# Nanobody design against an archaeal Lrp/AsnC family regulator

The target, an Lrp/AsnC family transcriptional regulator from Archaea: MASLETQGTEQAFNKYYKDKIVTAIVGIETDVNRVEAVARSVVGHSYVEDTFIVTGDFDIILKVRFPEFWTLQEFLVDELSKVPGVRSIKTMMVLTTMKDQGKIMME

The starting nanobody (both chains are numbered sequentially): QVQLVESGGGLVQAGGSLRLSCAASGSVSGILLMGWYRQAPGKQRELVAAIDFNDRTHYADSVKGRFTISRDNAKNTVYLQMNSLKPGDTAVYYCNLMQLRGGLIPEYWGQGTQVTVSS

Structure prediction before any mutation:
Amino acid sequence: MASLETQGTEQAFNKYYKDKIVTAIVGIETDVNRVEAVARSVVGHSYVEDTFIVTGDFDIILKVRFPEFWTLQEFLVDELSKVPGVRSIKTMMVLTTMKDQGKIMME
Amino acid sequence: QVQLVESGGGLVQAGGSLRLSCAASGSVSGILLMGWYRQAPGKQRELVAAIDFNDRTHYADSVKGRFTISRDNAKNTVYLQMNSLKPGDTAVYYCNLMQLRGGLIPEYWGQGTQVTVSS
Repeated sequence: MASLETQGTEQAFNKYYKDKIVTAIVGIETDVNRVEAVARSVVGHSYVEDTFIVTGDFDIILKVRFPEFWTLQEFLVDELSKVPGVRSIKTMMVLTTMKDQGKIMME
Repeated sequence: QVQLVESGGGLVQAGGSLRLSCAASGSVSGILLMGWYRQAPGKQRELVAAIDFNDRTHYADSVKGRFTISRDNAKNTVYLQMNSLKPGDTAVYYCNLMQLRGGLIPEYWGQGTQVTVSS
């Protein structure tokens, strides 16, 4: 916990994110009758690799990949949050991809 | 929780300079990105400049060469040096912070500071 709050957080950032294409999982809650419309508005975005309409606390789950954090922010702030029907967005940063699209990812 | 406080806005004549500051306080570990957005009346909010944890910077084309973003980690503060200001830079400037906290990416916004550039 102390390392993540100061030194460990910077060390973790360097380990997982420095000079790498970064992956995030984005959970979206939508208005009830807007789920499919929101999904359709994002499926074509170049940073969005996968889009799923799901059951549970979220309505849509995205897998996004981005080259720099400002591009993630631009996507979240300038595009996704402005889609009509989006109520909330929660973004989970991926530390390590173990398998993707059926392919084991070795480092 | 993080609070952001902007300062340094004001009225300036075209060609002049201003320096904005944004101080982050509270639970400020895990900062991924800090930056500045601006919004003029009747326009969409736009990204102006950003700096990440690795000091990689990005600027909107409209400000490149005139604005410089920097940070002071000891003070958890980001700065925007704005030179050669134009009337088109008139807007409310908002500080933004992306944080990795608890495995999520909460974002925080300041209240905004007015920049007005007169001709």

Every structure here was predicted, and every outcome is a computed judgment of the interface, not a measurement of binding.

Design 1. G103Y, in the nanobody's CDR3, underperformed the starting sequence in silico. The glycine had only grazed the target's T91, M92 and M93, whereas the tyrosine rested against target K90 and M92. Added contact did not make a better design, perhaps because this part of the loop needs glycine's small size or flexibility.

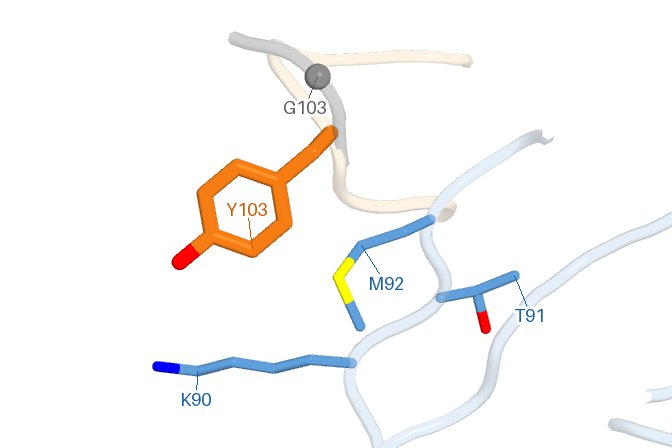
G103Y beside target K90, T91 and M92, with the old side chain in gray, the new one in orange and target residues in blue. These views use one predicted model apiece and draw its polar contacts as dashes; the discussion ignores those that don't recur across predictions.

Design 2. G30N, in CDR1, came out level with the starting sequence. Glycine had brushed the target's T9 and F13, and asparagine made fuller contact with F13. There was evidently room for a side chain, but without a clear benefit the change was dropped.

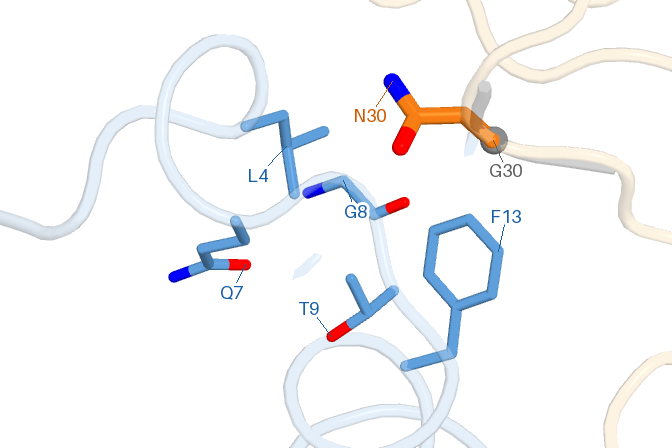
G30N with target L4, Q7, G8, T9 and F13.

Design 3. Together, L32V and L33W in CDR1 and N96L in CDR3 underperformed by a wide margin, and the complex could not be modelled reliably. The two original leucines had covered the target's F13, F69, W70 and Q73, while the nanobody's N96 had hydrogen-bonded to that same Q73. Shrinking one leucine, enlarging the other and removing the polar partner could each have spoiled the fit.

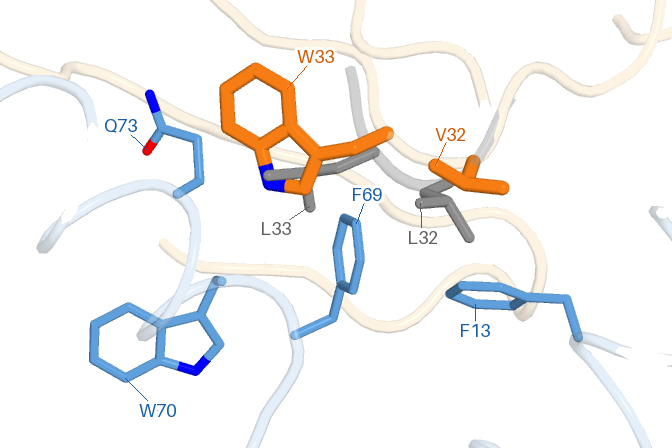
L33W and L32V with target F13, F69, W70 and Q73.

Design 4. With R56L in CDR2, the nanobody underperformed in silico. Arginine had lain against the target's E68 and formed a salt bridge with it. Leucine kept the contact but could not pair with the charge, which suggests that the salt bridge was the useful part.

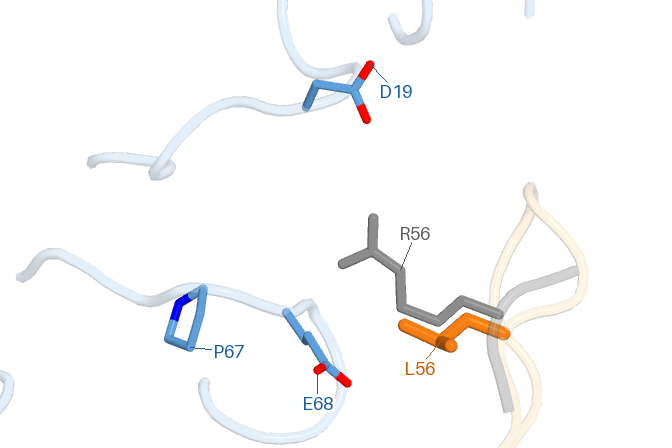
R56L with target D19, P67 and E68.

Design 5. The combination of G30N, F53W and R56K outperformed the starting sequence and became the parent sequence. In CDR2, tryptophan kept the phenylalanine's contacts with target F13, Y17 and F69, reached further to E10 and K18, and hydrogen-bonded to N14. Its larger ring system, with an NH to donate, seems suited to an aromatic patch with a polar rim. The nanobody's K56 preserved the salt bridge to target E68, and its N30 hydrogen-bonded to target T9. Elsewhere, nanobody Q44 gained a hydrogen bond to target K82, while nanobody L100 lost touch with target M93. G30N had been neutral alone, but this design could not apportion the credit.

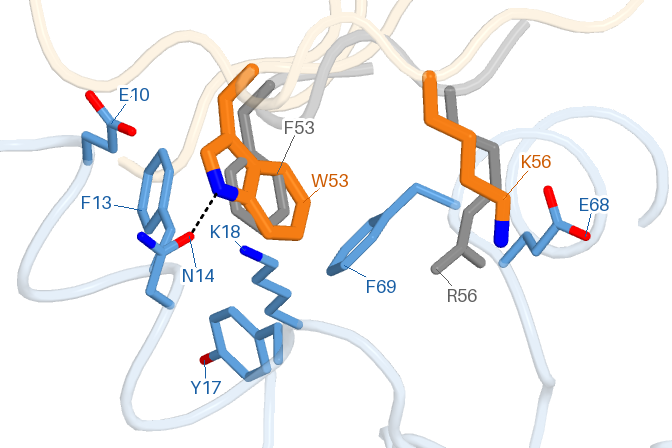
F53W and R56K with target E10, F13, N14, Y17, K18, E68 and F69.

Design 6. G102N, in CDR3, made no appreciable difference and was not kept. The glycine's backbone had hydrogen-bonded to the target's E5, and asparagine found no lasting contact. Nanobody N30 settled against target T9, while W53 and L100 lost their respective contacts with target E10 and L4. The bond to E5 appeared dispensable.

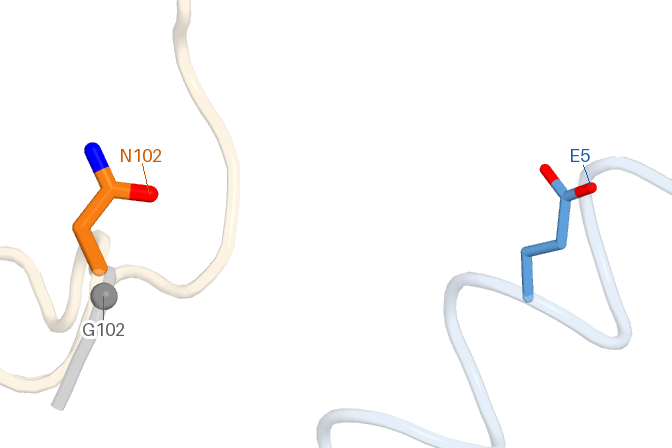
G102N with target E5.

Design 7. A design carrying N30R, L33H and A50F heavily underperformed the parent sequence. No trustworthy placement emerged, so only the old contacts offer clues. Histidine put a polar ring where leucine had met target F69, W70 and Q73, and phenylalanine added bulk where alanine had just reached target W70. Arginine replaced the hydrogen-bond partner of target T9. Crowding around W70 is one possible explanation.

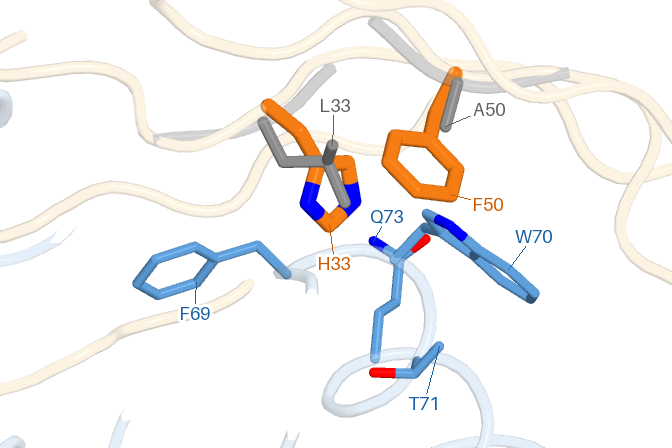
L33H and A50F, laid onto the earlier design's pose, with target F69, W70, T71 and Q73.

Design 8. L32T, L100D and I105N also underperformed severely, leaving the binding mode unresolved. The original side chains had all met largely hydrophobic surface: L32 at target F13 and F69, L100 at target L4 and F13, and I105 at target T91 and M93. The backbone of I105 had also hydrogen-bonded to that of T91. Polar or charged groups are costly to bury, which probably mattered, though no single change could be blamed.

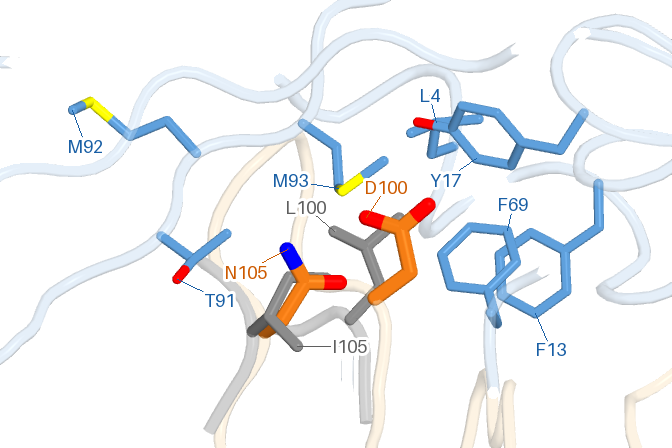
L100D and I105N, laid onto the earlier design's pose, with target L4, F13, Y17, F69, T91, M92 and M93.

Design 9. On its own, G103F underperformed the parent sequence by a large margin. Glycine had skimmed the target strand from T91 to M93, and with phenylalanine the model no longer settled on a dependable complex. As with tyrosine earlier, the likely trouble was a large ring at a point where the loop needed to stay compact or flexible.

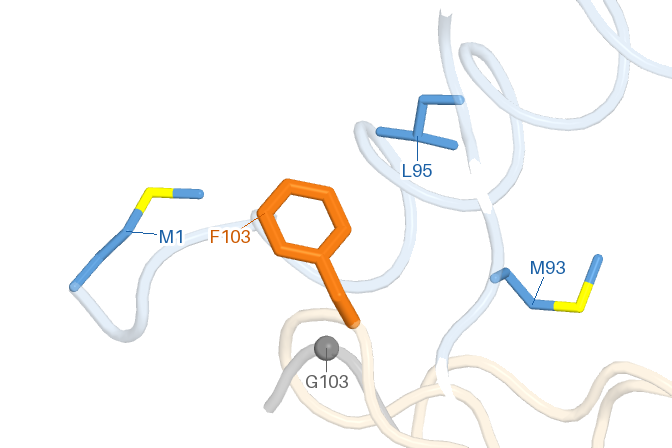
G103F with target M1, M93 and L95.

Design 10. N54K, in CDR2, sharply underperformed in silico. Asparagine had sat against the target's K18, and the lysine variant could not be positioned with any certainty. Repulsion between neighbouring positive charges is a reasonable guess, though the longer side chain may also have been hard to fit.

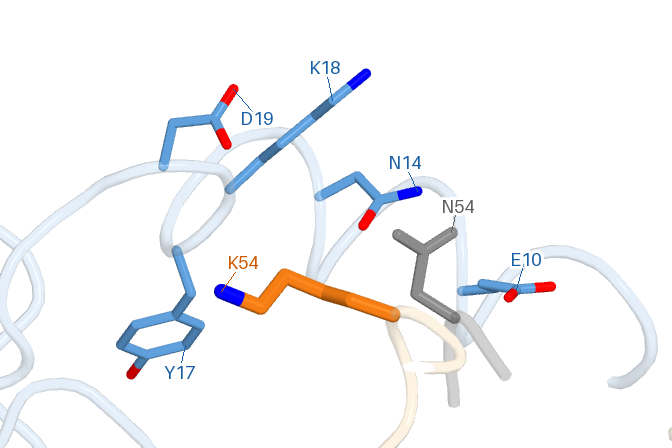
N54K with target E10, N14, Y17, K18 and D19.

Design 11. Combining L32F, N96L and G102F gave a design that greatly underperformed and had no credible docked structure. It placed a rigid ring where leucine had fitted against target F13 and F69, removed the hydrogen bond to target Q73, and added bulk where the backbone had bonded to target E5. Design 6 had tolerated losing that last bond, so suspicion leans toward the other changes, although a bulky F102 was not ruled out.

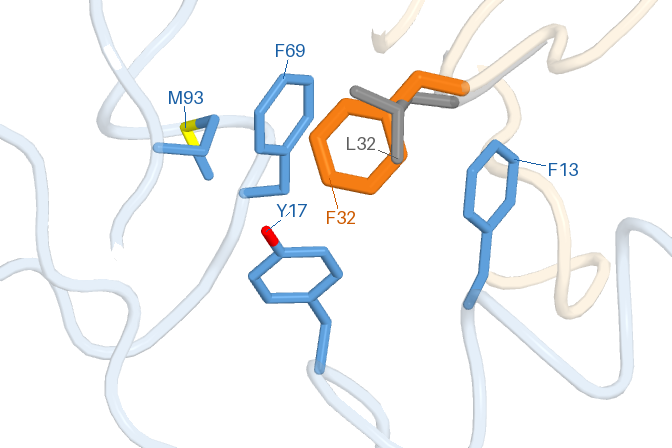
L32F with target F13, Y17, F69 and M93.

Design 12. W53L, N54D and E107L together roughly matched the parent sequence, which stayed in place. Leucine at 53 still touched target F13, Y17 and F69 but gave up E10, N14 and K18. Aspartate at 54 traded contact with target K18 for a salt bridge to K20, consistent with a positively charged neighbourhood. Position 107, in CDR3, stayed at the fringe. Nanobody Y37 and M98 gained contacts with target E74 and F69, respectively, while the salt bridge to target E68 and the contacts with L4 and E5 disappeared. Gains and losses may have cancelled.

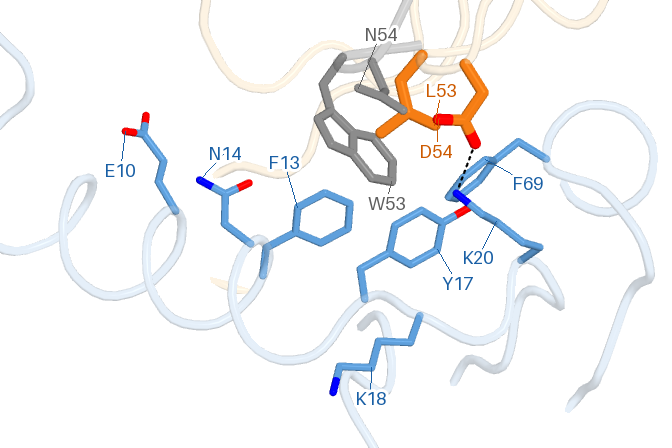
W53L and N54D with target E10, F13, N14, Y17, K18, K20 and F69.

Design 13. E107L alone outperformed the parent sequence in silico and was carried forward. Its own contacts explain little, as glutamate had only grazed target Q73, L76 and V77, and leucine was similarly distant from Q73 and V77. The gains came elsewhere: nanobody Y37 hydrogen-bonded to target E74, M98 met target F69, and N30 leaned against target T9. Removing a negative charge beside a helix bearing the target's E74 and D78 may have let the nanobody seat better.

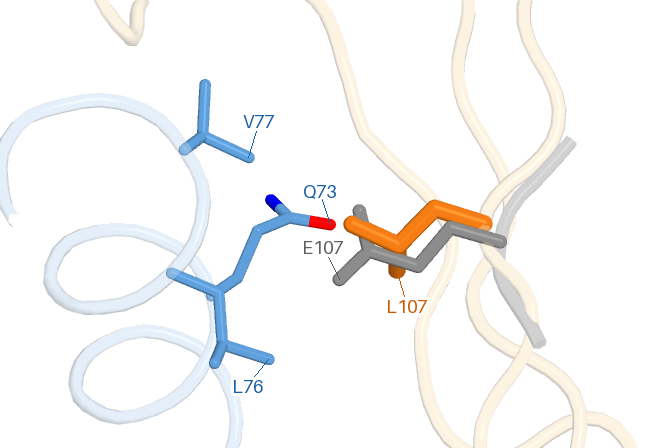
E107L with target Q73, L76 and V77.

Design 14. W53L, made by itself on the new parent sequence, underperformed. Of the tryptophan's broad footprint, only target F69 remained in contact, and the hydrogen bond to N14 was gone. Nanobody N30 also lost its bond to target T9, and M98 its contact with F69. This supported the idea that a cost at position 53 had offset the benefit of E107L in design 12.

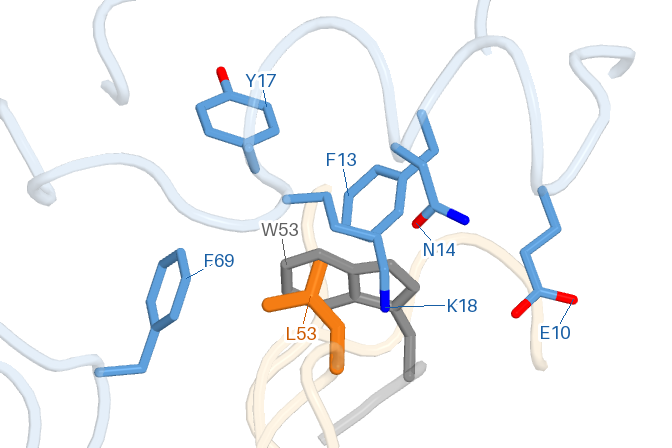
W53L with target E10, F13, N14, Y17, K18 and F69.

Design 15. G102N again left the outcome essentially unchanged and was set aside. This time glycine had no stable contact, and it was the asparagine's backbone that bonded to target E5, the reverse of design 6. A bond that came and went without affecting the result was probably contributing little.

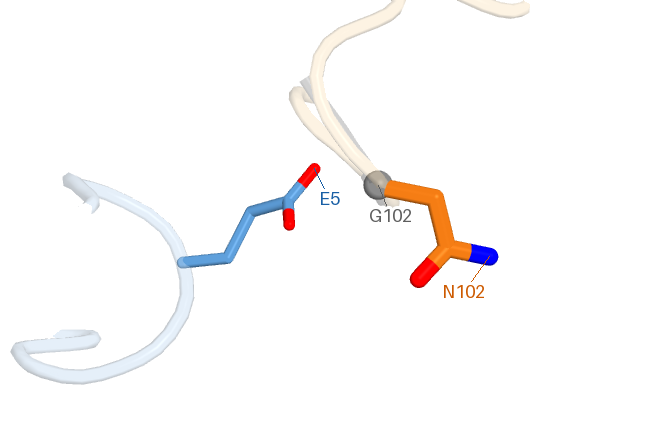
G102N with target E5.

Design 16. P106K, in CDR3, outperformed the parent sequence and replaced it. Neither proline nor lysine held a persistent contact with the target, so the benefit looked indirect. Nanobody L100 regained target M93, L104 met target M92, and N30 reached target F13. Releasing proline's backbone constraint may have helped the loop lie along the target strand, though the added charge could also have played a part.

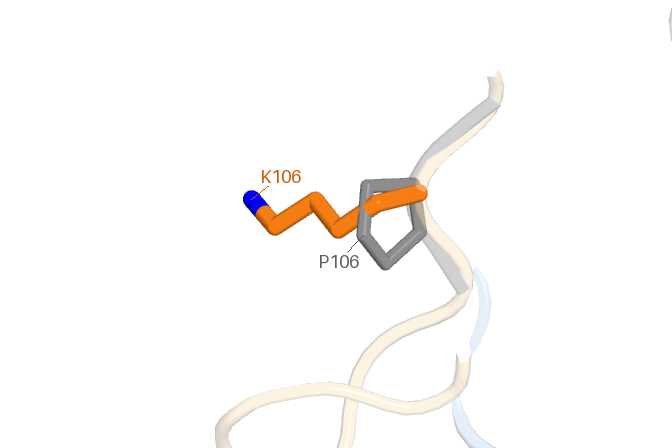
P106K, with no target residue close enough to be drawn.

Design 17. S29Q, N30D and G102Y performed on a par with the parent sequence and were not adopted. Position 29 stayed clear of the target before and after. Aspartate at 30 kept the hydrogen bond and contact with target T9 but lost F13. Tyrosine at 102 gave up the backbone bond to target E5, and nanobody L104 slipped away from target K90. These peripheral positions seemed fairly forgiving.

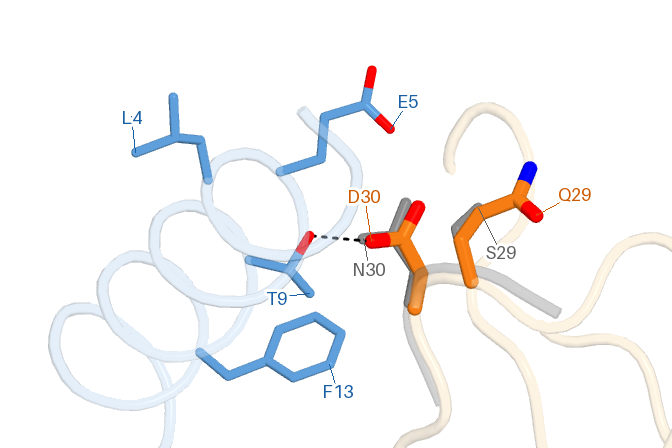
N30D and S29Q with target L4, E5, T9 and F13.

Design 18. Repeated on the current parent sequence, W53L once more underperformed in silico. Leucine touched target N14 and F69 but lost the hydrogen bond and the contacts with E10, F13, Y17 and K18. Nanobody D52 picked up target F69 and N54 bonded to the backbone of target D19, while M98 and L104 lost their hold on target F69 and M92. The rearrangement apparently could not replace the tryptophan's reach.

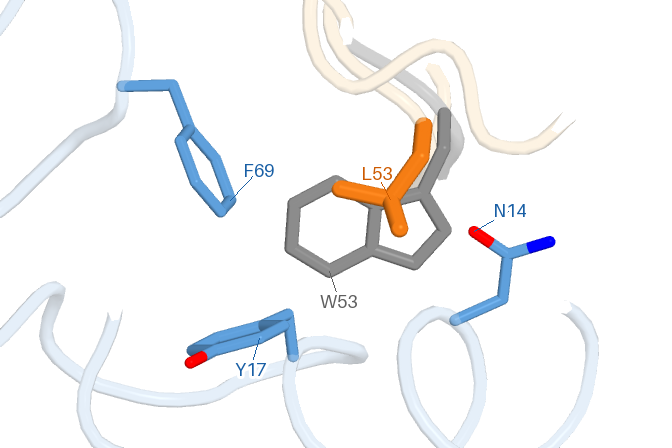
W53L, with the old binder laid onto the new pose, beside target N14, Y17 and F69.

Design 19. N30H, I31L and G103M underperformed the parent sequence by a long way. Histidine lay against target E10, abandoning F13 and the hydrogen bond to T9, and leucine at 31 lost the isoleucine's faint contact with F13. Methionine at 103 reached target L95, whereas glycine had skimmed T91 to M93. Nanobody W53 also lost target E10 and its bond to N14, and N54 lost target K18. The changes were not separated, but the result agreed with the earlier losses from replacing G103.

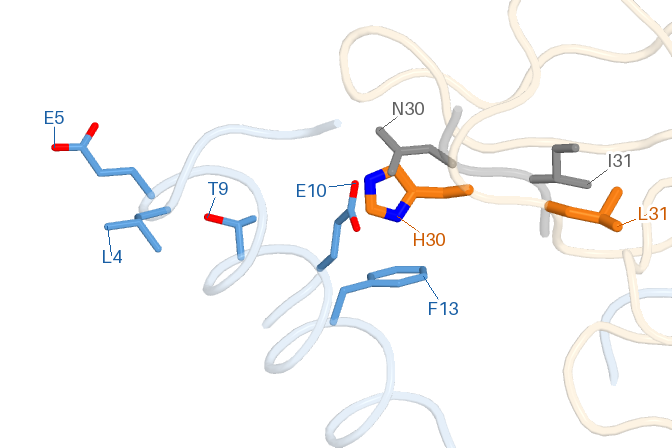
N30H and I31L with target L4, E5, T9, E10 and F13.

The best design overall was design 16, which carried G30N, F53W, R56K, P106K and E107L. It far outperformed the starting nanobody in silico, and its interface was predicted with confidence.

Its sequence: QVQLVESGGGLVQAGGSLRLSCAASGSVSNILLMGWYRQAPGKQRELVAAIDWNDKTHYADSVKGRFTISRDNAKNTVYLQMNSLKPGDTAVYYCNLMQLRGGLIKLYWGQGTQVTVSS

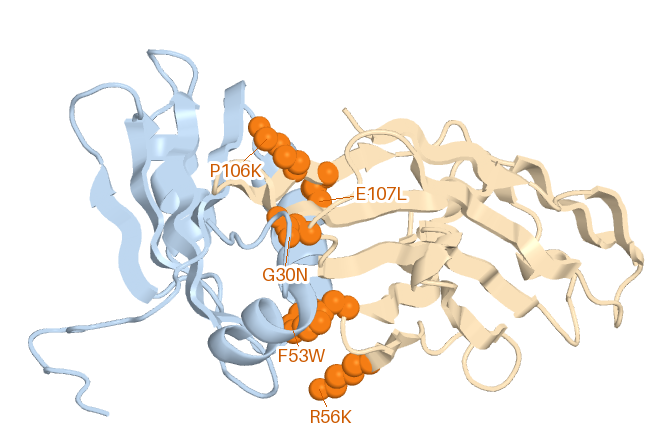
The whole final complex, with the target in pale blue, the nanobody in pale orange and the side chains that differ from the start as orange spheres.

The predictions favor a binder that covers the target's hydrophobic patch around F13, Y17, F69, W70 and M93. Tryptophan at nanobody position 53 had the clearest support, spanning the aromatic residues and hydrogen-bonding to target N14. Nanobody L32, L33, M98, L100 and I105 supplied aliphatic contacts, with I105 also pairing backbone to backbone with target T91. Designs that resized L32 or L33, or made L32, L33, L100 or I105 polar, fared badly, though always with several changes at once.

Around that core, the models favor a positive side chain at nanobody position 56 for target E68, and retaining N96 as a hydrogen-bond partner for target Q73. Asparagine or aspartate at 30 could bond to target T9, though that position seemed less decisive. Lysine at 106 and leucine at 107 each helped with little or no direct contact. The changes to avoid are a bulky replacement for G103, a lysine at 54 beside target K18, and a leucine in place of W53 or of the positive charge at 56.